Target, a helix-turn-helix transcriptional regulator from Eubacteriales (possibly one domain of it): MNVTYKKLWKLLIDKQITAADIRRATELSSCTMSKLRHDEPVSITVLLKVAAVLDCDISDMCEFEKSSVDR
Starting binder, a nanobody: DVQLQESGGGSVQAGGSLTLSCTASGLSFVGYRMGWYRQAPGKERELIATINFSRKINYKDSVQGRFIITRDNTGDNTKSTVTLQMNRLKPEDTAVYYCNTERELDGEQTWGQGTRVTVSS

Computed backbone of the complex, before any changes:
């Protein structure tokens, strides 16, 4: 079971918000931003911060998917 | 640094309308909500209206339906202008109106200098 943040990145495009905007508004580290870009798990606290800035729910930012055969 | 430039205000007869404007600049306003507070002499400052970056709005009950807040984000989100259209003004709306920004992350606030609004009967 893997996490994907594809929904998050689509949401940012729709709202005309850059990754840099999110990093500044949430004060997330470059390491945490890299995890989001590479579909790696992050803490719930990280997701709460991003959801507050975007005025959305966790389900708007991520979903779980089964591991790919190509892993 | 957040910089706020307010405009509008002045005197009007009861039943009239005024428009206040506030432009925030100096950094990215993603993650900031904006709005207006007002303070009449001898009274506590009170929240009137807020609008977040996604343009979700909240109004104080006493101004709901009379006041309209809007927000326009420009300059790659580094400039945000909020407008408060005040309709059917009453003498009790007489106050100094303060533009406000609030950072979503920690609630840090920045205040404008204030704009006087006087409504005469």
């Amino acid at each position: 079971m893997n996490v994907t943040y594809k929904k998050l990145w689509k949401l940012l495009i729709d709202k005309q918000i850059t990754a840099a905007d999110i990093r500044r508004a949430t004060e997330l580290s470059s390491c945490t931003m890299s995890k989001l870009r590479h579909d790696e798990p992050v803490s719930i606290t990280v997701l709460l911060k991003v959801a507050a800035v975007l005025d959305c729910d966790i389900s708007d930012m991520c979903e779980f998917e089964k591991s790919s055969v190509d892993r | 640094d957040v910089q706020l430039q307010e405009s509008g205000g002045g005197s009007v007869q009861a039943g009239g309308s005024l428009t206040l404007s506030c432009t925030a600049s100096g950094l990215s306003f993603v993650g900031y909500r904006m709005g207006w507070y007002r303070q009449a002499p001898g009274k506590e400052r009170e929240l009137i209206a807020t609008i977040n970056f996604s343009r979700k709005i909240n109004y104080k009950d006493s101004v709901q339906g009379r006041f309209i807040i809007t927000r326009d984000n420009t300059g790659d989100n580094t400039k945000s202008t909020v407008t408060l259209q005040m309709n059917r003004l009453k003498p009790e709306d007489t106050a100094v109106y303060y533009c406000n920004t609030e950072r979503e992350l920690d609630g840090e606030q920045t205040w404008g200098q204030g704009t006087r609004v006087t409504v005469s009967s």

The site lies on the target's helices and adjoining loops, where greasy I17, A25, V53 and L54 sit among charged K15, D21, R24, E27, K49 and D55. In the starting model, the binder's CDR1 placed S28 in a hydrogen bond with D21 and V30 against I17 and D21. In CDR2, N52 hydrogen-bonded to D55, S54 to K15, and F53 rested on I17. In CDR3, R103 formed a salt bridge with E27 while L105 covered T26, E27 and K49. Framework N77 added hydrogen bonds to D21 and the backbone of Q16. Residues are numbered sequentially along each chain. Nobody has measured binding here: structures and outcomes alike are a prediction model's output.

The opening candidate changed CDR1 and CDR2 together, S28Y/V30L/S54W. The predicted binding call against the target is a gain, so all three substitutions were carried forward. Y28 kept the hydrogen bond to the target's D21 and added contact with R24 and A25. L30 reached A25 and V53, and W54 gave up the K15 hydrogen bond to cover K15, I17 and L54 and to hydrogen-bond with the backbone of V53 and L54. The losses were F53's contact and both N77 hydrogen bonds. Larger side chains probably suited this partly greasy surface, though the three cannot be ranked.

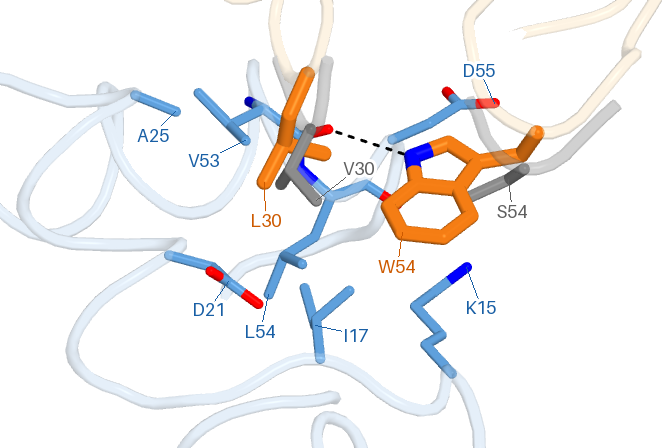
Close-up of S54W and V30L, with the old side chains gray, the new ones orange and the target's K15, I17, D21, A25, V53, L54 and D55 blue. Dashes in these pictures mark polar contacts in a single prediction; the text counts only contacts that most of the models share.

Next came Y28S/W54V, in CDR1 and CDR2. The way I see it, this pair is a large predicted loss for binding, and the running best stood. Y28 had touched D21, R24 and A25 on the target, and W54 had covered K15, I17 and L54; the model could not place either replacement reliably. Both substitutions remove aromatic bulk, which may be the reason, but they were not separated.

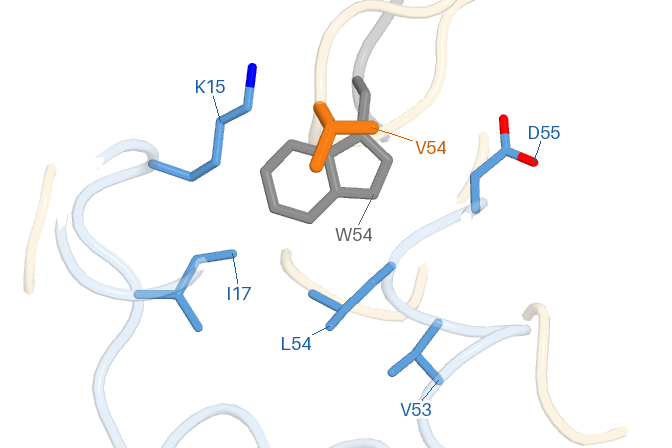
Close-up of W54V in CDR2, with the target's K15, I17, V53, L54 and D55.

The following candidate was Y28N/E104P, joining CDR1 to CDR3. Y28N/E104P on the target: probable impairment by the model's reckoning, and it was dropped. N28 held no lasting contact where Y28 had met D21, R24 and A25. P104 still touched the target's A52, as E104 had, and added V53. The small polar N28 probably cost more than P104 returned.

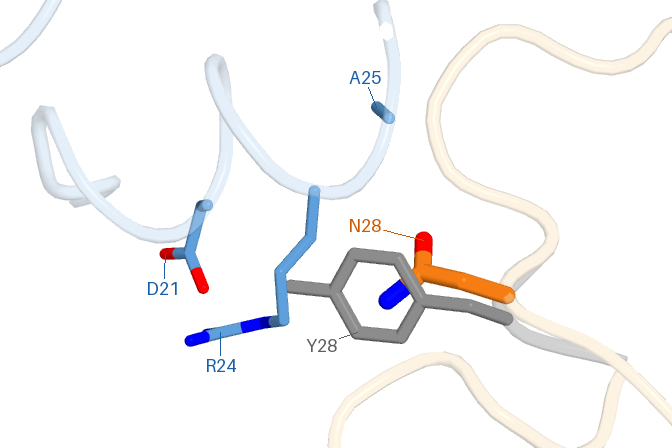
Close-up of Y28N in CDR1, with the target's D21, R24 and A25.

Y28E/L105M put an acid in CDR1 and a different greasy side chain in CDR3. The variant looks like a worse binder than the running best, as predicted, and was not kept. E28 gained a salt bridge with the target's R24 but lay close to D21, which is also negative. M105 kept L105's contacts with T26 and K49 and added E27, while L30 picked up I17. Repulsion from D21 is a likely cost, since contacts elsewhere were not lost.

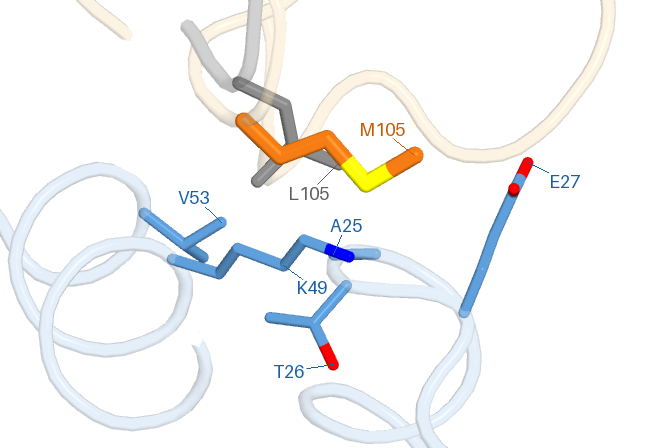
Close-up of L105M in CDR3, with the target's A25, T26, E27, K49 and V53.

Y28W/L30R altered two CDR1 positions. Carrying Y28W/L30R, the binder forms an interaction with the target that is predicted to be far weaker than that of the running best, which therefore stayed. L30 had rested on D21, A25 and V53, beside Y28's contacts, and neither new side chain settled into a dependable position. A charged arginine probably fits poorly against A25 and V53; what the tryptophan did on its own is unknown.

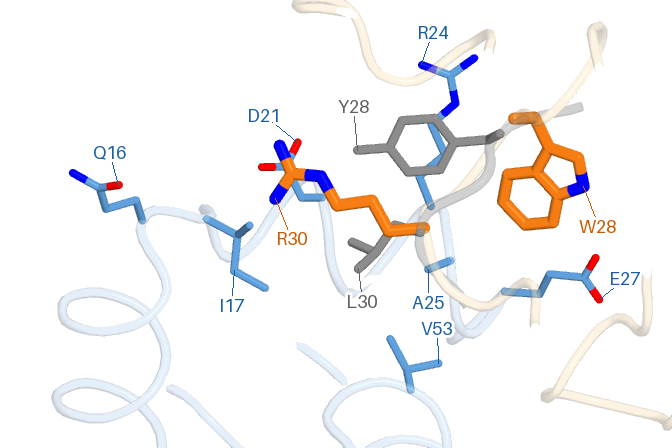
Close-up of L30R and Y28W, laid onto the earlier design's pose, with the target's Q16, I17, D21, R24, A25, E27 and V53.

Y28N/G31L/E104T returned asparagine to position 28, with further changes in CDR1 and CDR3. Once Y28N/G31L/E104T is introduced, the predicted interaction between this binder and the target weakens greatly, and the candidate was set aside. Before the change, G31 only grazed the target's V53 and E104 rested on A52. None of the three new side chains was confidently positioned, so the contacts cannot say which one did the damage.

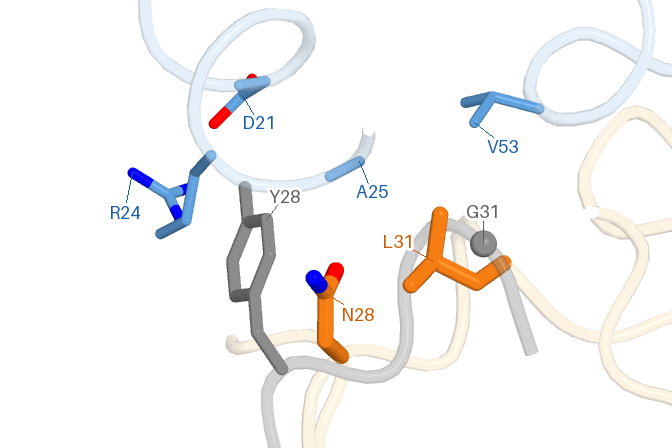
Close-up of Y28N and G31L in CDR1, with the target's D21, R24, A25 and V53.

Y28F/L30Y/L105Y placed aromatic rings at all three positions. The predicted binding call against the target is a large loss, leaving the running best in place. F28 still covered D21, R24 and A25, without the hydrogen bond. Y30 exchanged the target's A25 and V53 for I17, and Y105 gained a hydrogen bond to E27 as R103 lost its salt bridge there. Trading leucine's greasy contacts for a polar-tipped ring at position 30 may have hurt, but the trial does not isolate it.

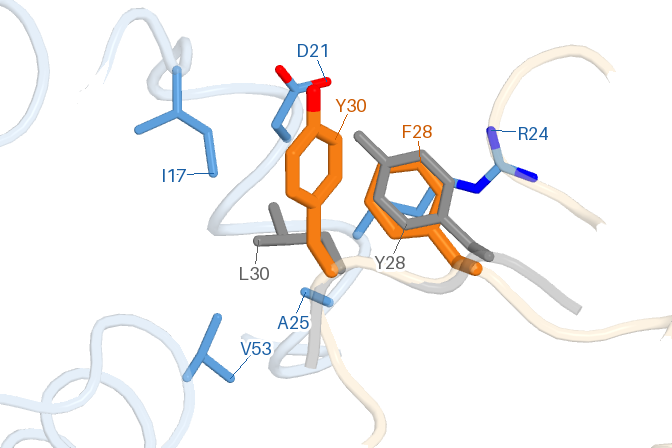
Close-up of L30Y and Y28F in CDR1, with the target's I17, D21, R24, A25 and V53.

Y28N/E104T tested that pair without a change at G31. The way I see it, this is a large predicted loss for binding, so neither substitution was adopted. N28 only brushed D21 and R24, and T104 only brushed A52 and V53, although L30 gained I17 and L105 gained E27. Set beside the milder setback of Y28N/E104P, this suggests that threonine serves position 104 less well than proline, perhaps because it covers less greasy surface.

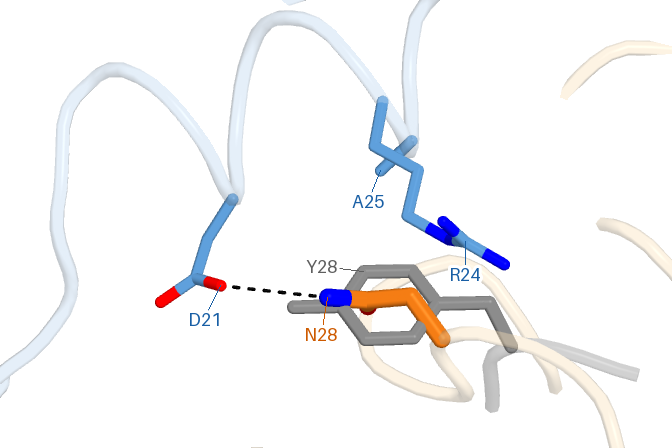
Close-up of Y28N in CDR1, with the target's D21, R24 and A25.

Y28S/L30F/W54V/D106T spread across all three loops. Y28S/L30F/W54V/D106T on the target: probable impairment, and a large one in the prediction, so the running best was unchanged. The model could not fix a position for any of the four new side chains. D106 had made no steady target contact, whereas Y28, L30 and W54 had all been in use. Losing bulk at 28 and 54 again is a plausible cause, with F30's share unresolved.

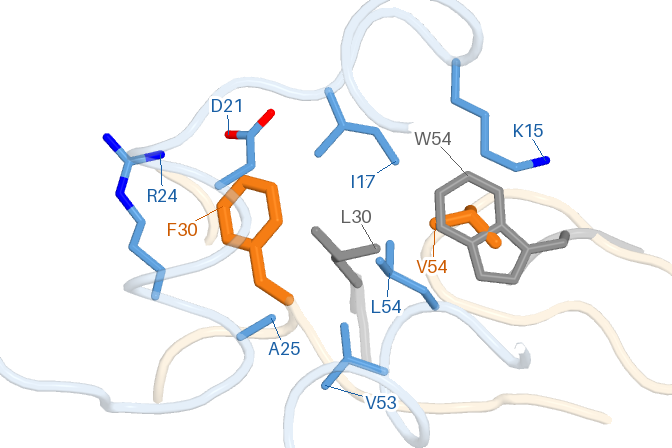
Close-up of W54V and L30F, with the target's K15, I17, D21, R24, A25, V53 and L54.

G31P/N52S/R103Y/L105Y also touched every loop. The variant looks like a far worse binder than the running best in the model's view, and was discarded. At stake were N52's hydrogen bond to the target's D55, R103's salt bridge with E27 and L105's cover of T26 and K49. No replacement was placed with confidence. R103Y removes the charge that paired with E27, but blame cannot be divided among four changes.

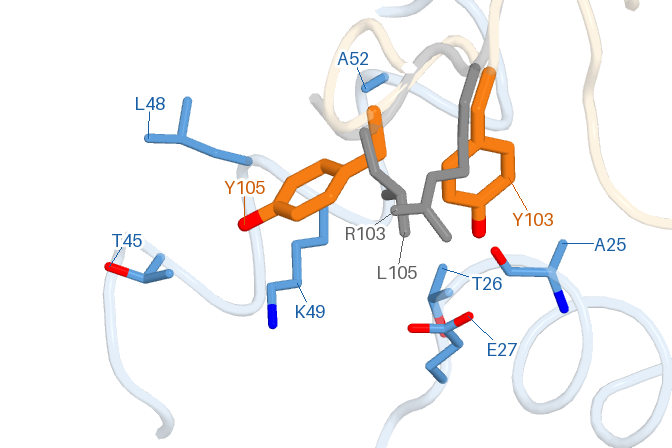
Close-up of L105Y and R103Y, laid onto the earlier design's pose, with the target's A25, T26, E27, T45, L48, K49 and A52.

Y28Q/L105S made both positions polar and non-aromatic. Carrying Y28Q/L105S, the binder forms an interaction with the target that is predicted to be weaker than that of the running best, which was retained. Q28 hydrogen-bonded to R24 and rested on it, but lost D21 and A25. S105 kept K49 and lost T26. Smaller greasy cover at both sites is the likely reason.

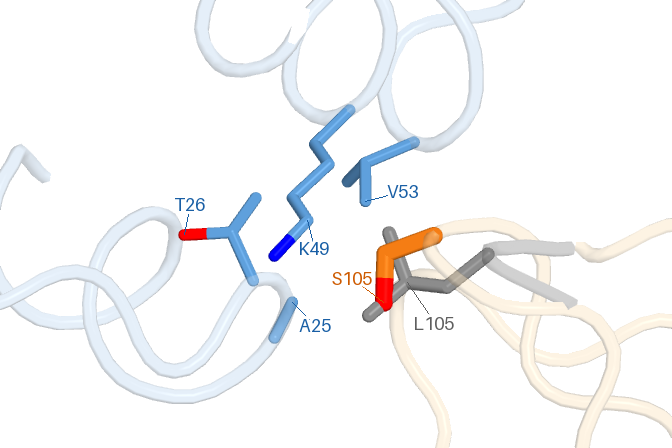
Close-up of L105S in CDR3, with the target's A25, T26, K49 and V53.

Y28F/L105F put phenylalanine in CDR1 and CDR3. Once Y28F/L105F is introduced, the predicted interaction between this binder and the target strengthens, and both substitutions joined the running best. F28 kept Y28's contacts with D21, R24 and A25 but not the hydrogen bond, while F105 covered T26 and K49 just as L105 had. The listed contacts do not explain the gain; an aromatic ring at 105 may simply fill the space better.

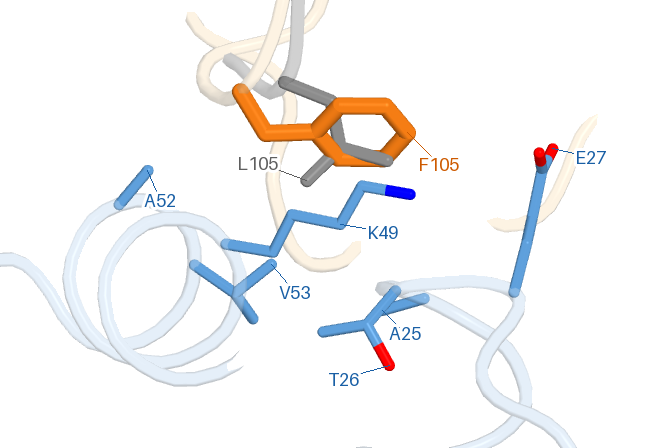
Close-up of L105F in CDR3, with the target's A25, T26, E27, K49, A52 and V53.

F28S/W54I/F105L/Q109E was built on that new background. The predicted binding call against the target is a large loss, and nothing was carried forward. Three aromatic side chains in contact with the target were replaced, while Q109 had made no steady contact. None of the new side chains had a trustworthy position. Lost aromatic surface is the simplest inference, though it cannot be assigned to one position.

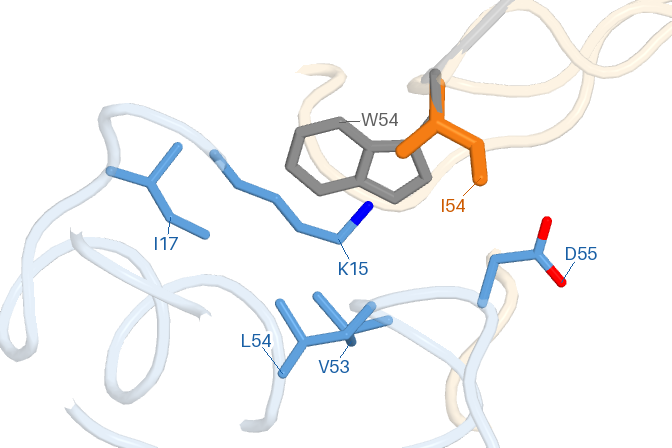
Close-up of W54I, laid onto the earlier design's pose, with the target's K15, I17, V53, L54 and D55.

F28Y/R103H/E104P/E108V restored tyrosine in CDR1 and changed three CDR3 positions. The way I see it, this set is a predicted gain for binding, and all four became part of the running best. Y28 regained its hydrogen bond to D21 while keeping R24 and A25. P104 held A52 and added V53, which F105 now reached too. H103 lost the salt bridge with the target's E27, and position 108 made no steady contact before or after. Added greasy contact around V53 may have outweighed the lost charge pair, but the four were not tested apart.

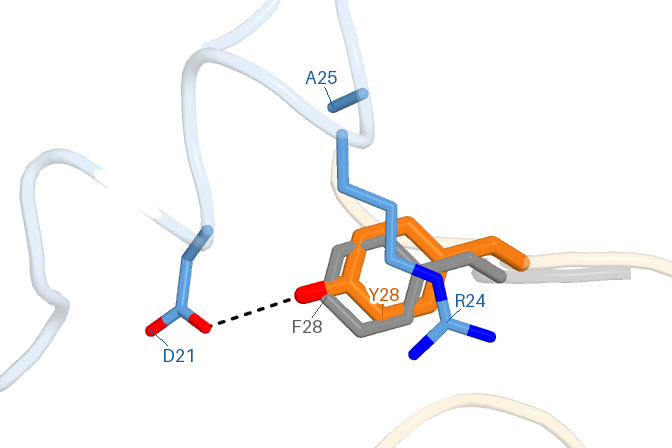
Close-up of F28Y in CDR1, with the target's D21, R24 and A25.

G31D/P104Q/F105Y followed, in CDR1 and CDR3. G31D/P104Q/F105Y on the target: probable impairment, predicted to be large, so the running best held. D31 rested on V53, and Q104 hydrogen-bonded to the backbone of A52 but lost V53. Y105 turned to L48 and K49, giving up T26, A52 and V53. A new salt bridge from the binder's D76 to the target's R24 did not rescue it. Reduced greasy contact in CDR3 is the likeliest reason.

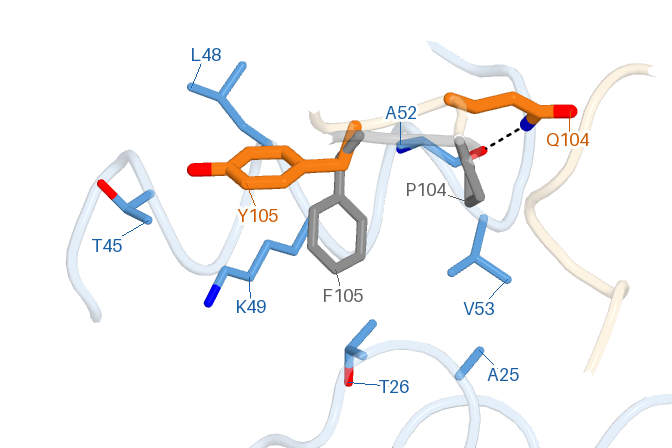
Close-up of F105Y and P104Q in CDR3, with the target's A25, T26, T45, L48, K49, A52 and V53.

Y28L/L30V/G31F/F105L reworked CDR1 and one CDR3 position. The variant looks like a far worse binder than the running best, on prediction alone, and was rejected. L30 had been covering I17, D21, A25 and V53, and F105 had covered T26, K49, A52 and V53. The model was unsure of all four replacements. Leucine at 28 cannot form tyrosine's hydrogen bond to D21, which may be part of the cost.

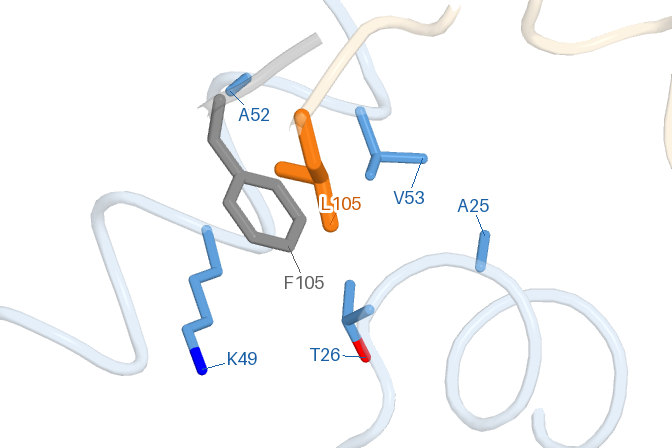
Close-up of F105L in CDR3, with the target's A25, T26, K49, A52 and V53.

L30G/G31R/N52F/W54P changed CDR1 and CDR2. Carrying L30G/G31R/N52F/W54P, the binder forms an interaction with the target that is predicted to be far weaker than that of the running best, which again stood. Glycine has no side chain to replace L30's broad contact, phenylalanine cannot repeat N52's hydrogen bond to D55, and proline lacks W54's ring. Any of these could matter; no new position was modelled with confidence.

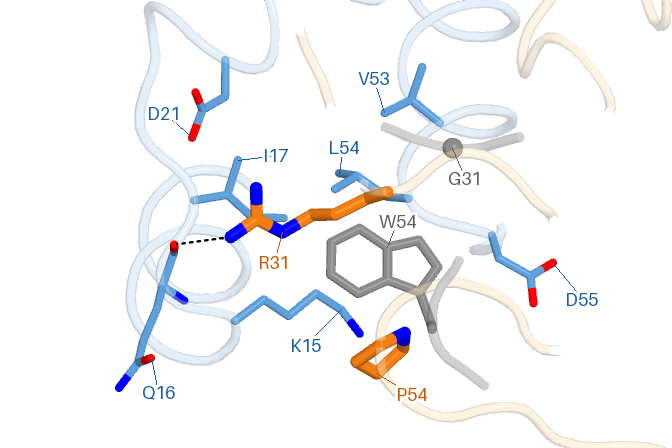
Close-up of W54P and G31R, with the target's K15, Q16, I17, D21, V53, L54 and D55.

The overall best is therefore the F28Y/R103H/E104P/E108V candidate, predicted to bind far better than the starting design and confidently placed at the interface: DVQLQESGGGSVQAGGSLTLSCTASGLYFLGYRMGWYRQAPGKERELIATINFWRKINYKDSVQGRFIITRDNTGDNTKSTVTLQMNRLKPEDTAVYYCNTEHPFDGVQTWGQGTRVTVSS

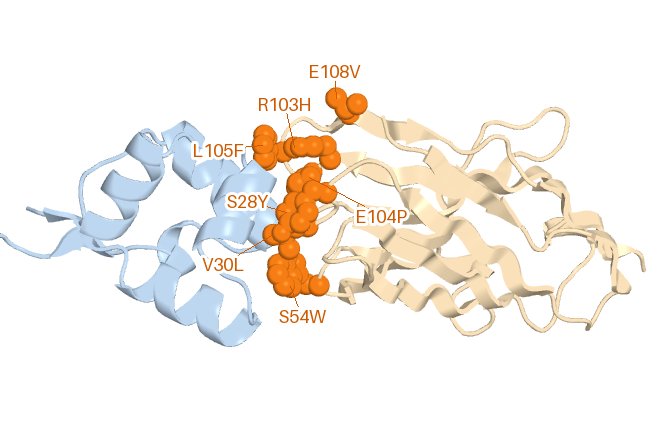
The whole final complex, with the target pale blue, the binder pale orange and the side chains that differ from the start shown as orange spheres.

For the next binder, the predictions favor a mostly greasy, aromatic surface with a few well-placed polar contacts. Position 28 wants tyrosine, or phenylalanine as a workable alternative, over D21, R24 and A25; small, acidic, amide, leucine and tryptophan replacements all appeared in losing sets. Position 30 wants leucine across I17, A25 and V53, and position 54 wants tryptophan over K15, I17 and L54. Every later replacement at either position fell in a losing combination. N52 is worth keeping for D55, and G31 is best left alone, though neither was tested singly.

In CDR3, phenylalanine at 105 and proline at 104 are favored for contact around A52 and V53. Tyrosine at 105 appeared only in losing sets, as did threonine and glutamine at 104. The salt bridge from R103 to E27 seems dispensable, since a predicted gain came without it. Avoid acids near D21 and small or polar side chains where V53 and its neighbors need cover. Because nearly every substitution arrived in company, these are leanings to test one at a time.